# Reading a nanobody interface on a YlxR domain-containing protein

The surface in question combines an exposed strand, the loop that follows it and one face of a helix. The strand offers backbone for pairing and a few greasy side chains. The helix shows a mix of acidic, aromatic and small residues. The target is a YlxR domain-containing protein from Bacilli, and the sequence used here may be only one domain of it. The binder is a nanobody, a single antibody domain that reaches its target through three loops, CDR1, CDR2 and CDR3.

The structures and outcomes below are all computed, and no experiment has yet checked any of them.

Target sequence: MKPRKIPMRKDIVTGEMVPKKELVRIVRTPEGNVILDPSNRANGRGAYISLSVDVAETAKKKRIFDKVFETKLEEQFYDELIAYVDHQAARKELFGDAK

Starting nanobody sequence: EVQLVESGGGLVQPGGSLRLSCAASGRTSDILALAWFRQAPGQEREFVAGIGVLTGKTLYADSVRGRFTNSRDNSKNTLYLQMNSLRAEDTAVYYCAASVGYYARKGESPSDFDYWGQGTLVTVSS

Modelled complex:
């Protein structure tokens, strides 16, 4: 069921509807923290982007998540996001679909 | 599951130094953040220092900035806390914590971390 019925979410940078498994979630928790949430376990309002370095770099340049979550995020958050996306893209190339 | 084991605590004089270690084992490939927290008697756990696993960038609580250095040995999955210029108020049980997420905020909350060690006691007393 899950592989054949993967939910679609909007990539908040590109505006494209993308299968949720091809996205990474960023969430603002009820406590007000913003997190990079690859496990999709965190509670809160989520936003998604494609696992693409270009998209993640655009998000940093435009400070998309600062706007979406109405809070200022440290540059370190965007750097960790870019590093995560880059890591996942490299793994996918070497080993097939990312886990 | 991830197991975290702290070591290196002990008794030290004010102005002294101590180095804590946290050895991580188990399914560590999904960990994105490691941190040190501490808890003094009768108080809640407070954030001390954190590190982003992929970038190696560190964040410190204001109370320890300039005195403590957080570092990581990638080859051994070990997190270190070098504590210098220790003060009586640094007396606490120090905990290592790990998260499968990365949090954007300074002074992270204990609820943001998925795995915890059992703690190592640091006592600063003359």
């Amino acid at each position: 069921m899950k592989p054949r019925k993967i939910p679609m979410r909007k990539d908040i940078v590109t505006g494209e509807m993308v299968p949720k498994k091809e996205l990474v979630r960023i969430v603002r928790t009820p406590e007000g923290n913003v997190i990079l949430d690859p496990s999709n376990r965190a509670n809160g309002r989520g936003a998604y982007i494609s696992l693409s370095v270009d998209v993640a770099e655009t998000a940093k340049k435009k400070r998309i998540f600062d706007k979406v979550f109405e809070t200022k995020l440290e540059e370190q958050f965007y750097d960790e996001l870019i590093a995560y996306v880059d890591h996942q893209a490299a793994r996918k190339e070497l080993f097939g679909d990312a886990k | 599951e991830v197991q975290l084991v702290e070591s290196g605590g002990g008794l030290v004089q004010p102005g002294g130094s101590l180095r804590l270690s946290c050895a991580a084992s188990g399914r560590t490939s999904d960990i994105l953040a490691l941190a040190w927290f501490r808890q003094a008697p009768g108080q809640e756990r407070e954030f001390v220092a954190g590190i982003g696993v992929l970038t190696g960038k560190t964040l410190y609580a204001d109370s320890v900035r300039g005195r403590f250095t957080n570092s990581r040995d990638n080859s051994k999955n070990t997190l270190y806390l070098q504590m210098n210029s220790l003060r009586a108020e640094d007396t606490a049980v120090y905990y290592c914590a790990a998260s499968v997420g990365y949090y954007a905020r300074k002074g992270e909350s204990p609820s943001d971390f998925d795995y915890w060690g059992q703690g190592t006691l640091v006592t600063v007393s003359s």

Residues are numbered sequentially along each chain, not by an antibody scheme.

In the starting model, the binder's CDR3 runs along the target strand Asn33 to Leu36. Tyr102 and Ala104 pair with it backbone to backbone, at Leu36 and Val34. CDR2 sits over the target helix: Leu54 rests on Ala83 and Tyr84, Thr55 hydrogen-bonds to Glu80, and Lys57 forms a salt bridge with Asp79. From CDR1, Leu32 fills in against Leu36, Pro38 and Tyr84. Each candidate below is compared with the parent, meaning the best design so far.

1. What change in affinity is expected when Thr58 in CDR2 is replaced, Thr58 to Ile? A decrease, by prediction, so the parent stays. Thr58 sits at the rim, only just within reach of the target's Gln76. The candidate's interface can't be modelled with confidence, so there are no new contacts to read. The substitution swaps a polar side chain for a greasy one, but the old contact is too slight to explain the loss.

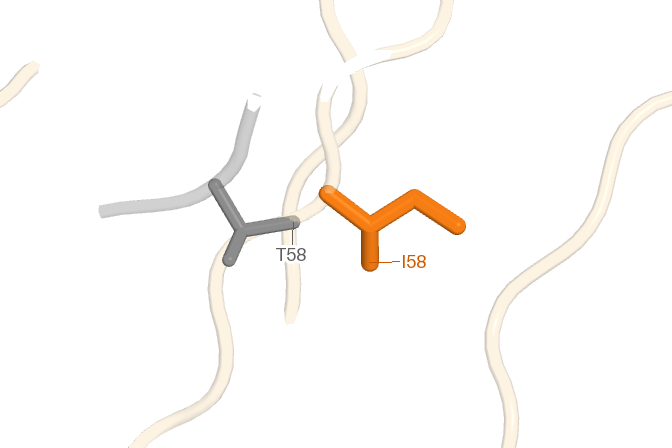
Thr58 to Ile, with the old side chain in gray and the new one in orange; no residue of the target, which would be blue, is close enough to be drawn. The close-ups each come from a single predicted structure, whose polar contacts are dashed; the description keeps to bonds found in a majority of the models.

2. Is Tyr102 to Ile, in CDR3, favourable or unfavourable for binding? Unfavourable, according to the model, and the parent is kept. Tyr102 is central: its backbone pairs with the target's Leu36, and its side chain lies against Leu36, Phe77 and Glu80. With Ile the model no longer settles on a reliable interface. Ile is greasy but has neither the aromatic ring nor the hydroxyl of Tyr, and losing one or both may be what hurts.

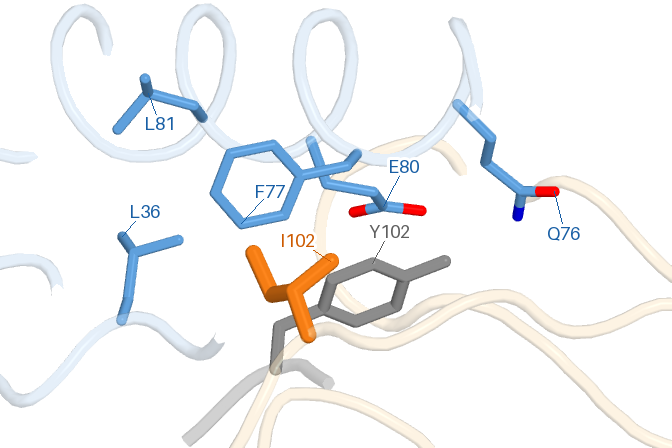
Tyr102 to Ile, shown with target residues Leu36, Gln76, Phe77, Glu80 and Leu81.

3. Is Tyr102 to Phe an upgrade over the parent? No, it is a predicted downgrade, and the parent remains. Phe keeps the ring that Ile lacked and drops only the hydroxyl, yet again the interface can't be placed with confidence. The hydroxyl is missing from both candidates, so it may matter in this parent, although the starting model shows no hydrogen bond from it to the target.

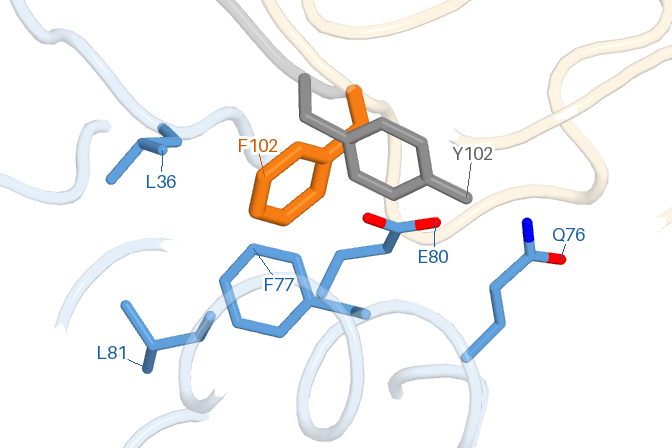
Tyr102 to Phe, shown with target residues Leu36, Gln76, Phe77, Glu80 and Leu81.

4. What is the verdict on Lys57 to Phe in CDR2: a help, a hindrance, or neither? A hindrance, the model predicts, so the parent is unchanged. Lys57 forms a salt bridge with the target's Asp79. Phe has no charge and can't replace it, which may account for the drop. The candidate gives no dependable interface, so whether the ring finds a partner of its own is unknown.

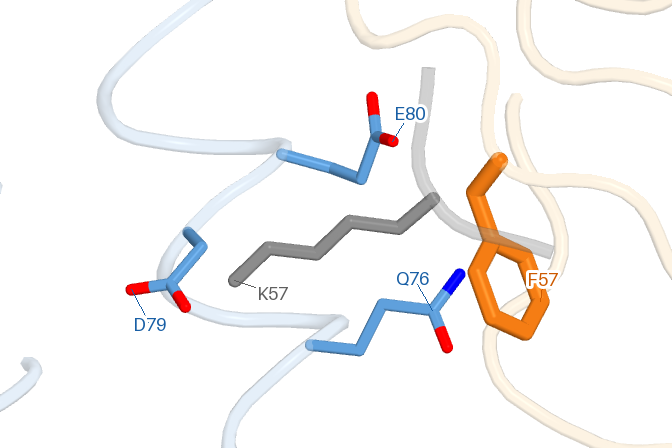
Lys57 to Phe, shown with target residues Gln76, Asp79 and Glu80.

5. What happens to expected affinity with Leu54 to Phe, also in CDR2? It decreases in the prediction, and the parent stands. Leu54 nestles against Ala83 and Tyr84 on the target helix. An aromatic side chain is chemically at home beside Tyr84, so the chemistry alone doesn't foretell this result. Phe is bulkier than Leu and may not fit in this parent, but without a confident interface that remains a guess.

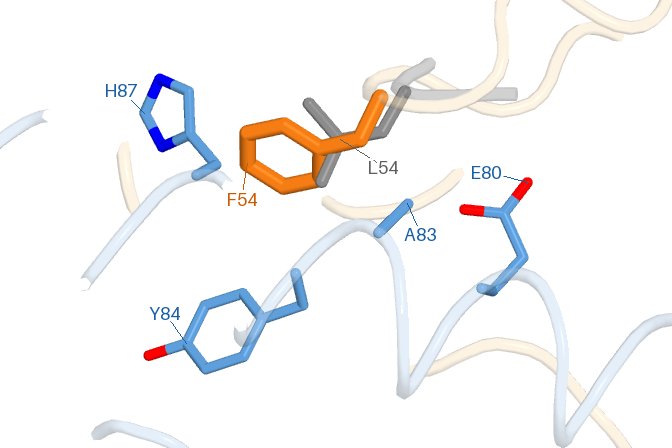
Leu54 to Phe, shown with target residues Glu80, Ala83, Tyr84 and His87.

6. Is Leu32 to Gly, in CDR1, favourable or unfavourable? Unfavourable, on the model's reckoning, and it isn't carried forward. Leu32 covers a greasy patch formed by the target's Leu36, Pro38 and Tyr84. Gly has no side chain to cover it with, which probably explains the loss. Here too, the modelled interface is not reliable enough to show what takes its place.

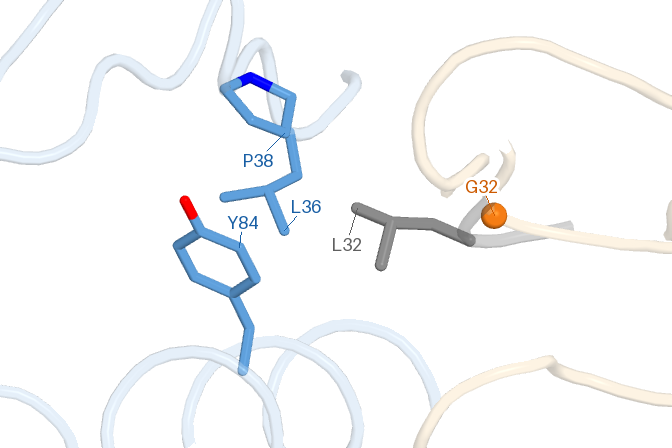
Leu32 to Gly, shown with target residues Leu36, Pro38 and Tyr84.

7. Is Gly101 to Val, in CDR3, an upgrade over the parent? Yes, a predicted upgrade, and it becomes the new parent. Gly101 merely sits near the target's Leu36 and Pro38, whereas Val101 presses against Ile35 and Asp37. Nearby, Tyr102 gains a hydrogen bond to Gln76, Tyr103 now touches Asn33 and Ala104 reaches Leu73, while Asp112 gives up its hydrogen bond to Asn33. The likely reason is simple: a greasy side chain now meets Ile35 where there was none before.

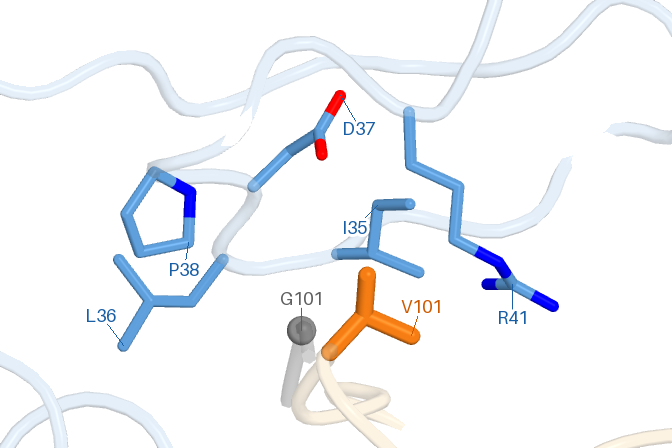
Gly101 to Val, shown with target residues Ile35, Leu36, Asp37, Pro38 and Arg41.

8. How does Lys57 to Ser rate for binding this target: a help, a hindrance, or neither? A large hindrance, by prediction, and the parent stays. In this parent Lys57 lies along the target's Gln76 as well as bridging to Asp79. Ser is short and uncharged, so it can offer neither the reach nor the charge, a plausible cause of the fall. No trustworthy interface emerges for the candidate.

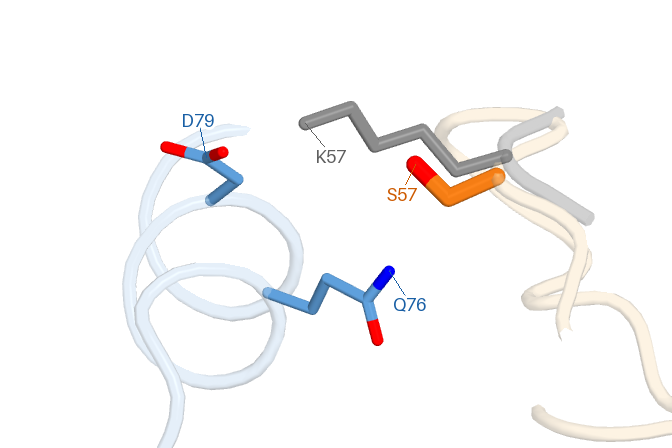
Lys57 to Ser, shown with target residues Gln76 and Asp79.

9. What affinity change is expected for Lys57 to Phe, now made in the parent carrying Val101? An increase, the model says, and the substitution is carried forward. The salt bridge to Asp79 goes, and so does the hydrogen bond from Tyr102 to Gln76, but Phe57 still lies against Gln76. Set beside the Ser candidate, this suggests that bulk over Gln76 may count for more here than the charge. The same substitution was predicted to hurt the starting design, so the background seems to matter.

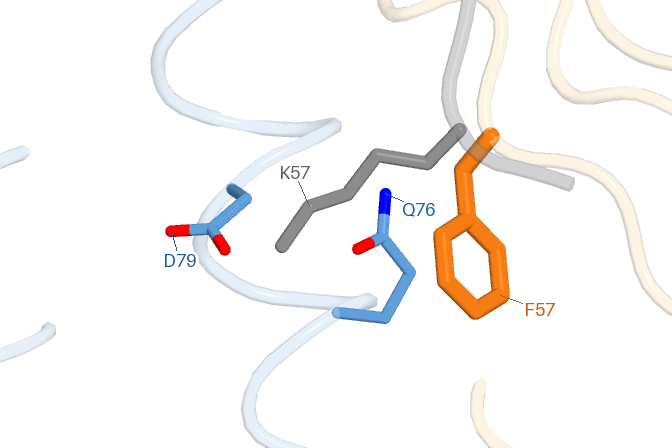
Lys57 to Phe in the newer parent, shown with target residues Gln76 and Asp79.

10. Is Leu54 to Phe favourable or unfavourable in this parent? Favourable, and by a wide margin in the prediction, so it becomes the parent. Phe54 keeps what Leu54 had, a backbone hydrogen bond to the target's Glu80 and packing on Ala83 and Tyr84, and extends to His87. The larger aromatic side chain probably covers more of the helix. This substitution also looked harmful in the starting design. The contacts don't say which later change made room for it.

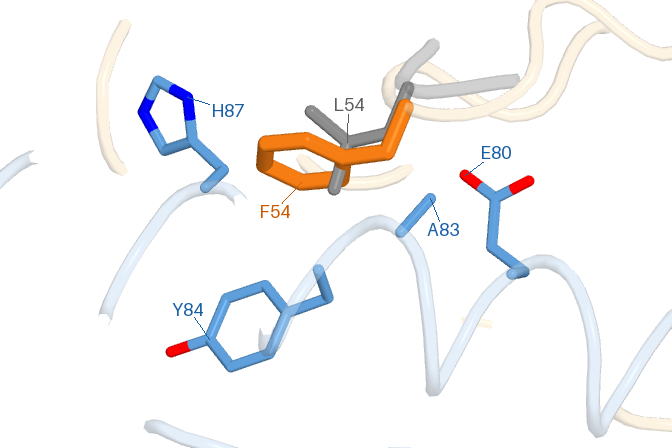
Leu54 to Phe in the newer parent, shown with target residues Glu80, Ala83, Tyr84 and His87.

11. Is Tyr102 to Ile an upgrade over this parent? No, it is a sideways move in the prediction, and the parent is retained. Ile102 keeps the backbone pairing with Leu36 and the packing on Leu36, Phe77 and Glu80. Leu32 gains contact with Tyr84, but the backbone hydrogen bonds from Val53 and Phe54 to Glu80 disappear, as does the one from Thr55 to Gln76. Ile can apparently fill this greasy spot now, so the need for Tyr looks weaker than it did in the starting design.

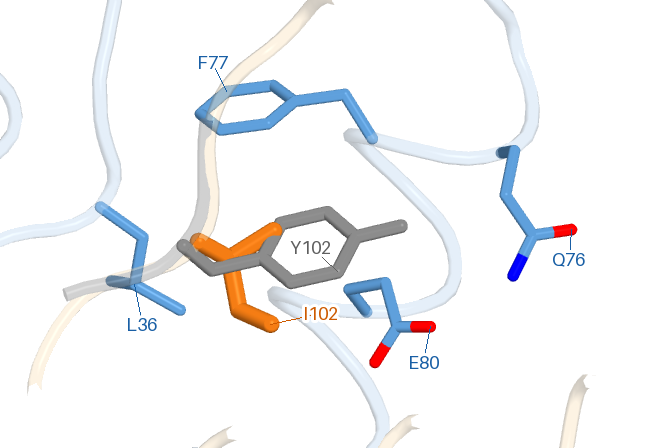
Tyr102 to Ile in the newer parent, shown with target residues Leu36, Gln76, Phe77 and Glu80.

12. What is the verdict on Val101 to Ile? A serious hindrance, as modelled, and it is left behind. Val101 touches the target's Ile35, Asp37 and Arg41, while Ile101 holds on to Ile35 alone. Leu32 picks up Tyr84, evidently without making up the difference. Ile is only slightly larger than Val, so the spot may be tight.

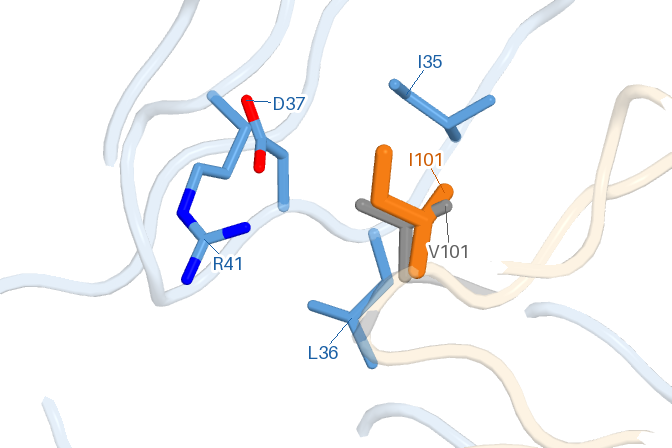
Val101 to Ile, shown with target residues Ile35, Leu36, Asp37 and Arg41.

13. What is the expected effect on affinity of Val53 to Pro, in CDR2? A large decrease, and the parent remains. Val53 makes a backbone hydrogen bond to the target's Glu80. Pro lacks the usual backbone N–H, and in the model it is left just brushing Glu80. Val101 also loses Arg41. The missing bond can't be the whole story, because the Ile102 candidate lost it too at no predicted cost.

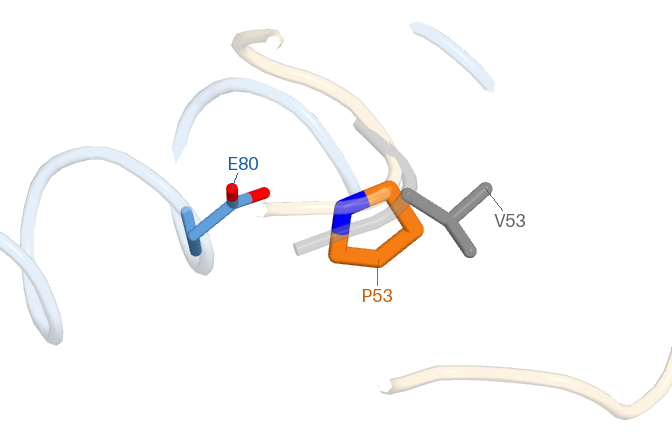
Val53 to Pro, shown with target residue Glu80.

14. Is Arg105 to Leu, in CDR3, favourable or unfavourable? Strongly unfavourable, in the model's view, so the parent holds. Arg105 both packs on the target's Asn33 and hydrogen-bonds to it. Leu105 keeps the packing, but its side chain can't form hydrogen bonds, which likely leaves polar Asn33 poorly matched. The contact between Val101 and Arg41 is lost as well.

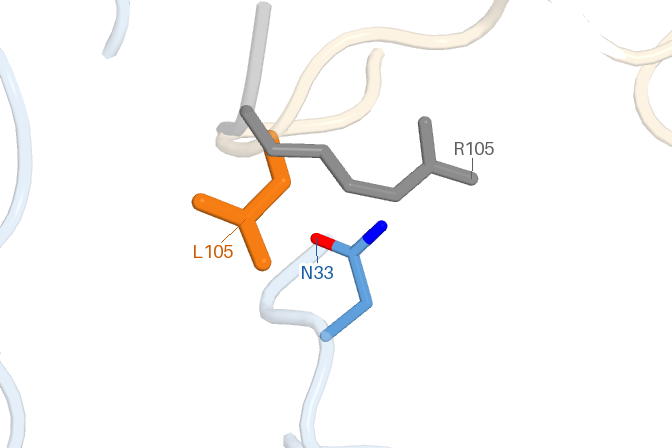
Arg105 to Leu, shown with target residue Asn33.

15. Is Asp112 to Trp, in CDR3, an upgrade? No, it is a steep predicted downgrade, and it is dropped. Asp112 lies at the margin near the target's Arg41, and Trp112 ends up equally marginal near Asn33. Elsewhere Thr55 loses its hydrogen bond to Gln76, a loss that also occurred in the neutral Ile102 candidate. These contacts don't explain so large a drop.

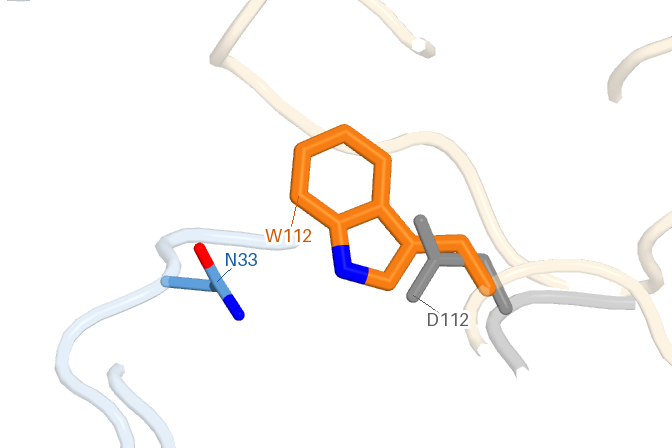
Asp112 to Trp, shown with target residue Asn33.

16. Does Phe54 to Asp help, hinder, or do neither? It hinders badly, according to the prediction, and the parent is kept. Asp54 still touches the target's His87 but loses Ala83, Tyr84 and the backbone hydrogen bond to Glu80. The whole binder shifts, and Thr55 loses its bond to Gln76 while Val100 and Val101 come away from Arg41. A small, charged side chain is probably a poor substitute for an aromatic one against Ala83 and Tyr84.

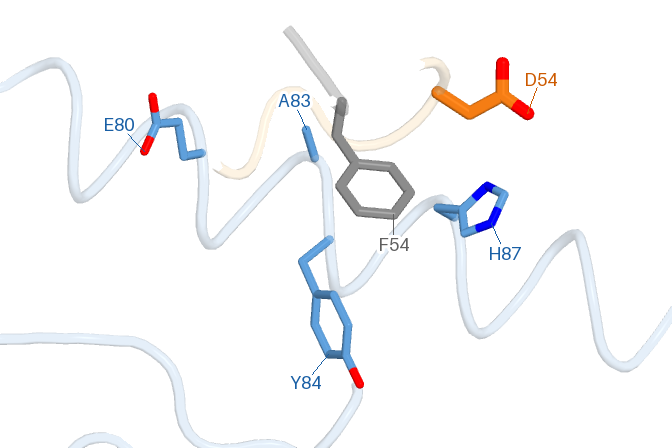
Phe54 to Asp, shown with target residues Glu80, Ala83, Tyr84 and His87.

17. Which way should affinity move with Val101 to Trp? Sharply down, the model predicts, so Val101 stays. Trp101 keeps Ile35 and Asp37, adds a hydrogen bond to Asp37 and reaches Ala42. The price shows around the target's Arg41, which loses its packing with Val100 and Val101 and its salt bridge with Asp114. Trp is much larger than Val, and its bulk may be what disturbs these neighbours.

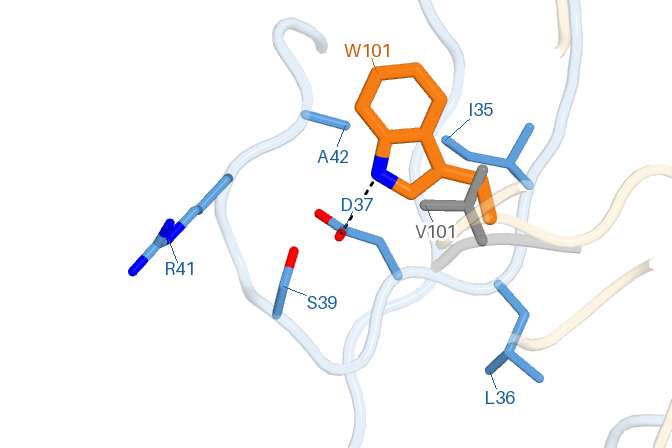
Val101 to Trp, shown with target residues Ile35, Leu36, Asp37, Ser39, Arg41 and Ala42.

18. Is Gly52 to Ser, in CDR2, favourable or unfavourable? Favourable, by prediction, and it becomes the parent. Gly52 sits close to the target's Glu80 without engaging it, while Ser52 hydrogen-bonds to it. Leu32 also gains contact with Tyr84. A small polar side chain beside an acidic residue is a sensible match, and this probably accounts for the gain.

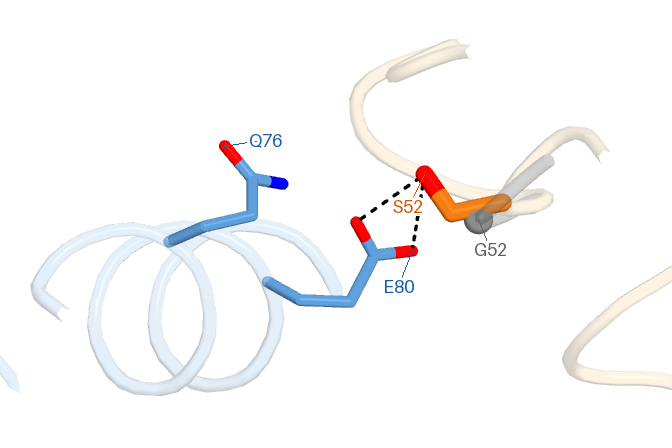
Gly52 to Ser, shown with target residues Gln76 and Glu80.

19. Is Tyr103 to Phe, in CDR3, an upgrade over this parent? No, it is a marked predicted downgrade, and the parent stands. Phe103 rests on the target's Asn33 and Ile35 just as Tyr103 does. Further off, Thr55 loses Asp79 and Arg105 loses its packing on Asn33. The substitution removes only a hydroxyl, which may matter, but Tyr103 shows no hydrogen bond to the target, so the size of the drop is not really explained.

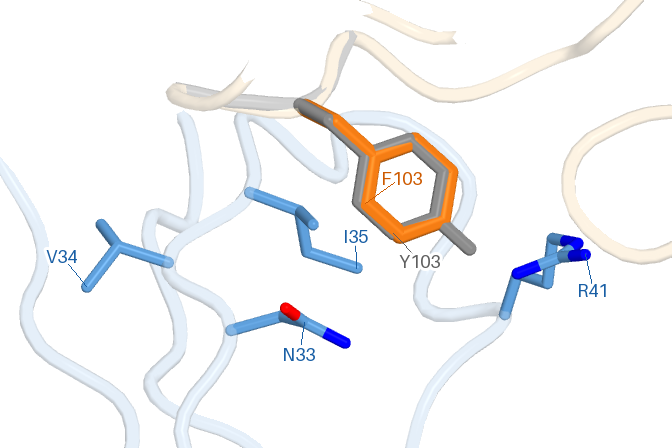
Tyr103 to Phe, shown with target residues Asn33, Val34, Ile35 and Arg41.

The best design overall is therefore the parent that carries Ser52, Phe54, Phe57 and Val101. It is predicted to bind far better than the starting nanobody, with a confidently modelled interface.

Final nanobody sequence: EVQLVESGGGLVQPGGSLRLSCAASGRTSDILALAWFRQAPGQEREFVAGISVFTGFTLYADSVRGRFTNSRDNSKNTLYLQMNSLRAEDTAVYYCAASVVYYARKGESPSDFDYWGQGTLVTVSS

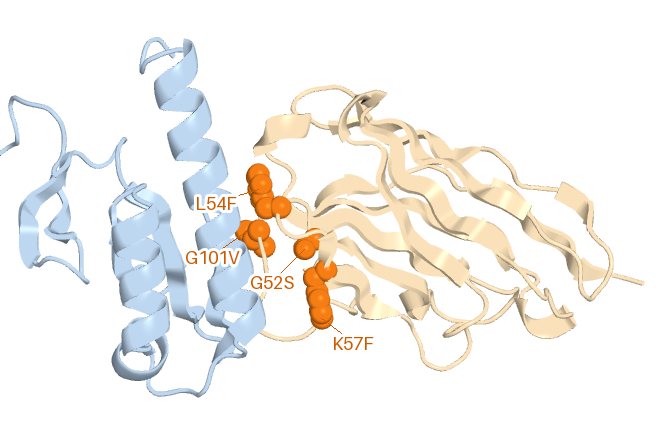
The whole final complex, target in pale blue and binder in pale orange, with the side chains that differ from the start as orange spheres.

What does this target want from a binder? Along the strand, the predictions favor a CDR3 that pairs through the backbone at Val34 and Leu36, with a mid-sized greasy side chain at 101. Val did better there than Gly, Ile or Trp. Arg105 suits Asn33 better than Leu does, and Tyr103 is best left alone, even though the contacts don't show why. At 102, Tyr is the safe choice: Phe and Ile looked worse in the starting design, though Ile was neutral later.

Over the helix, the predictions favor an aromatic at 54 against Ala83, Tyr84 and His87, and a small polar residue at 52 beside Glu80. Phe at 57 lies over Gln76 and was preferred to Lys once Val101 was present, while Ser fared much worse. Both Phe substitutions looked harmful in the starting design, so neither should be assumed to work in every background. In CDR1, Leu32 earns its place over the greasy patch of Leu36, Pro38 and Tyr84.

The predictions advise against an acidic residue at 54, Pro at 53, Trp at 112 and Ile at 58, though for the last two the reason is unclear. The broader lesson is to match greasy with greasy and polar with polar, to respect tight spots, and to retest a promising substitution when its surroundings change.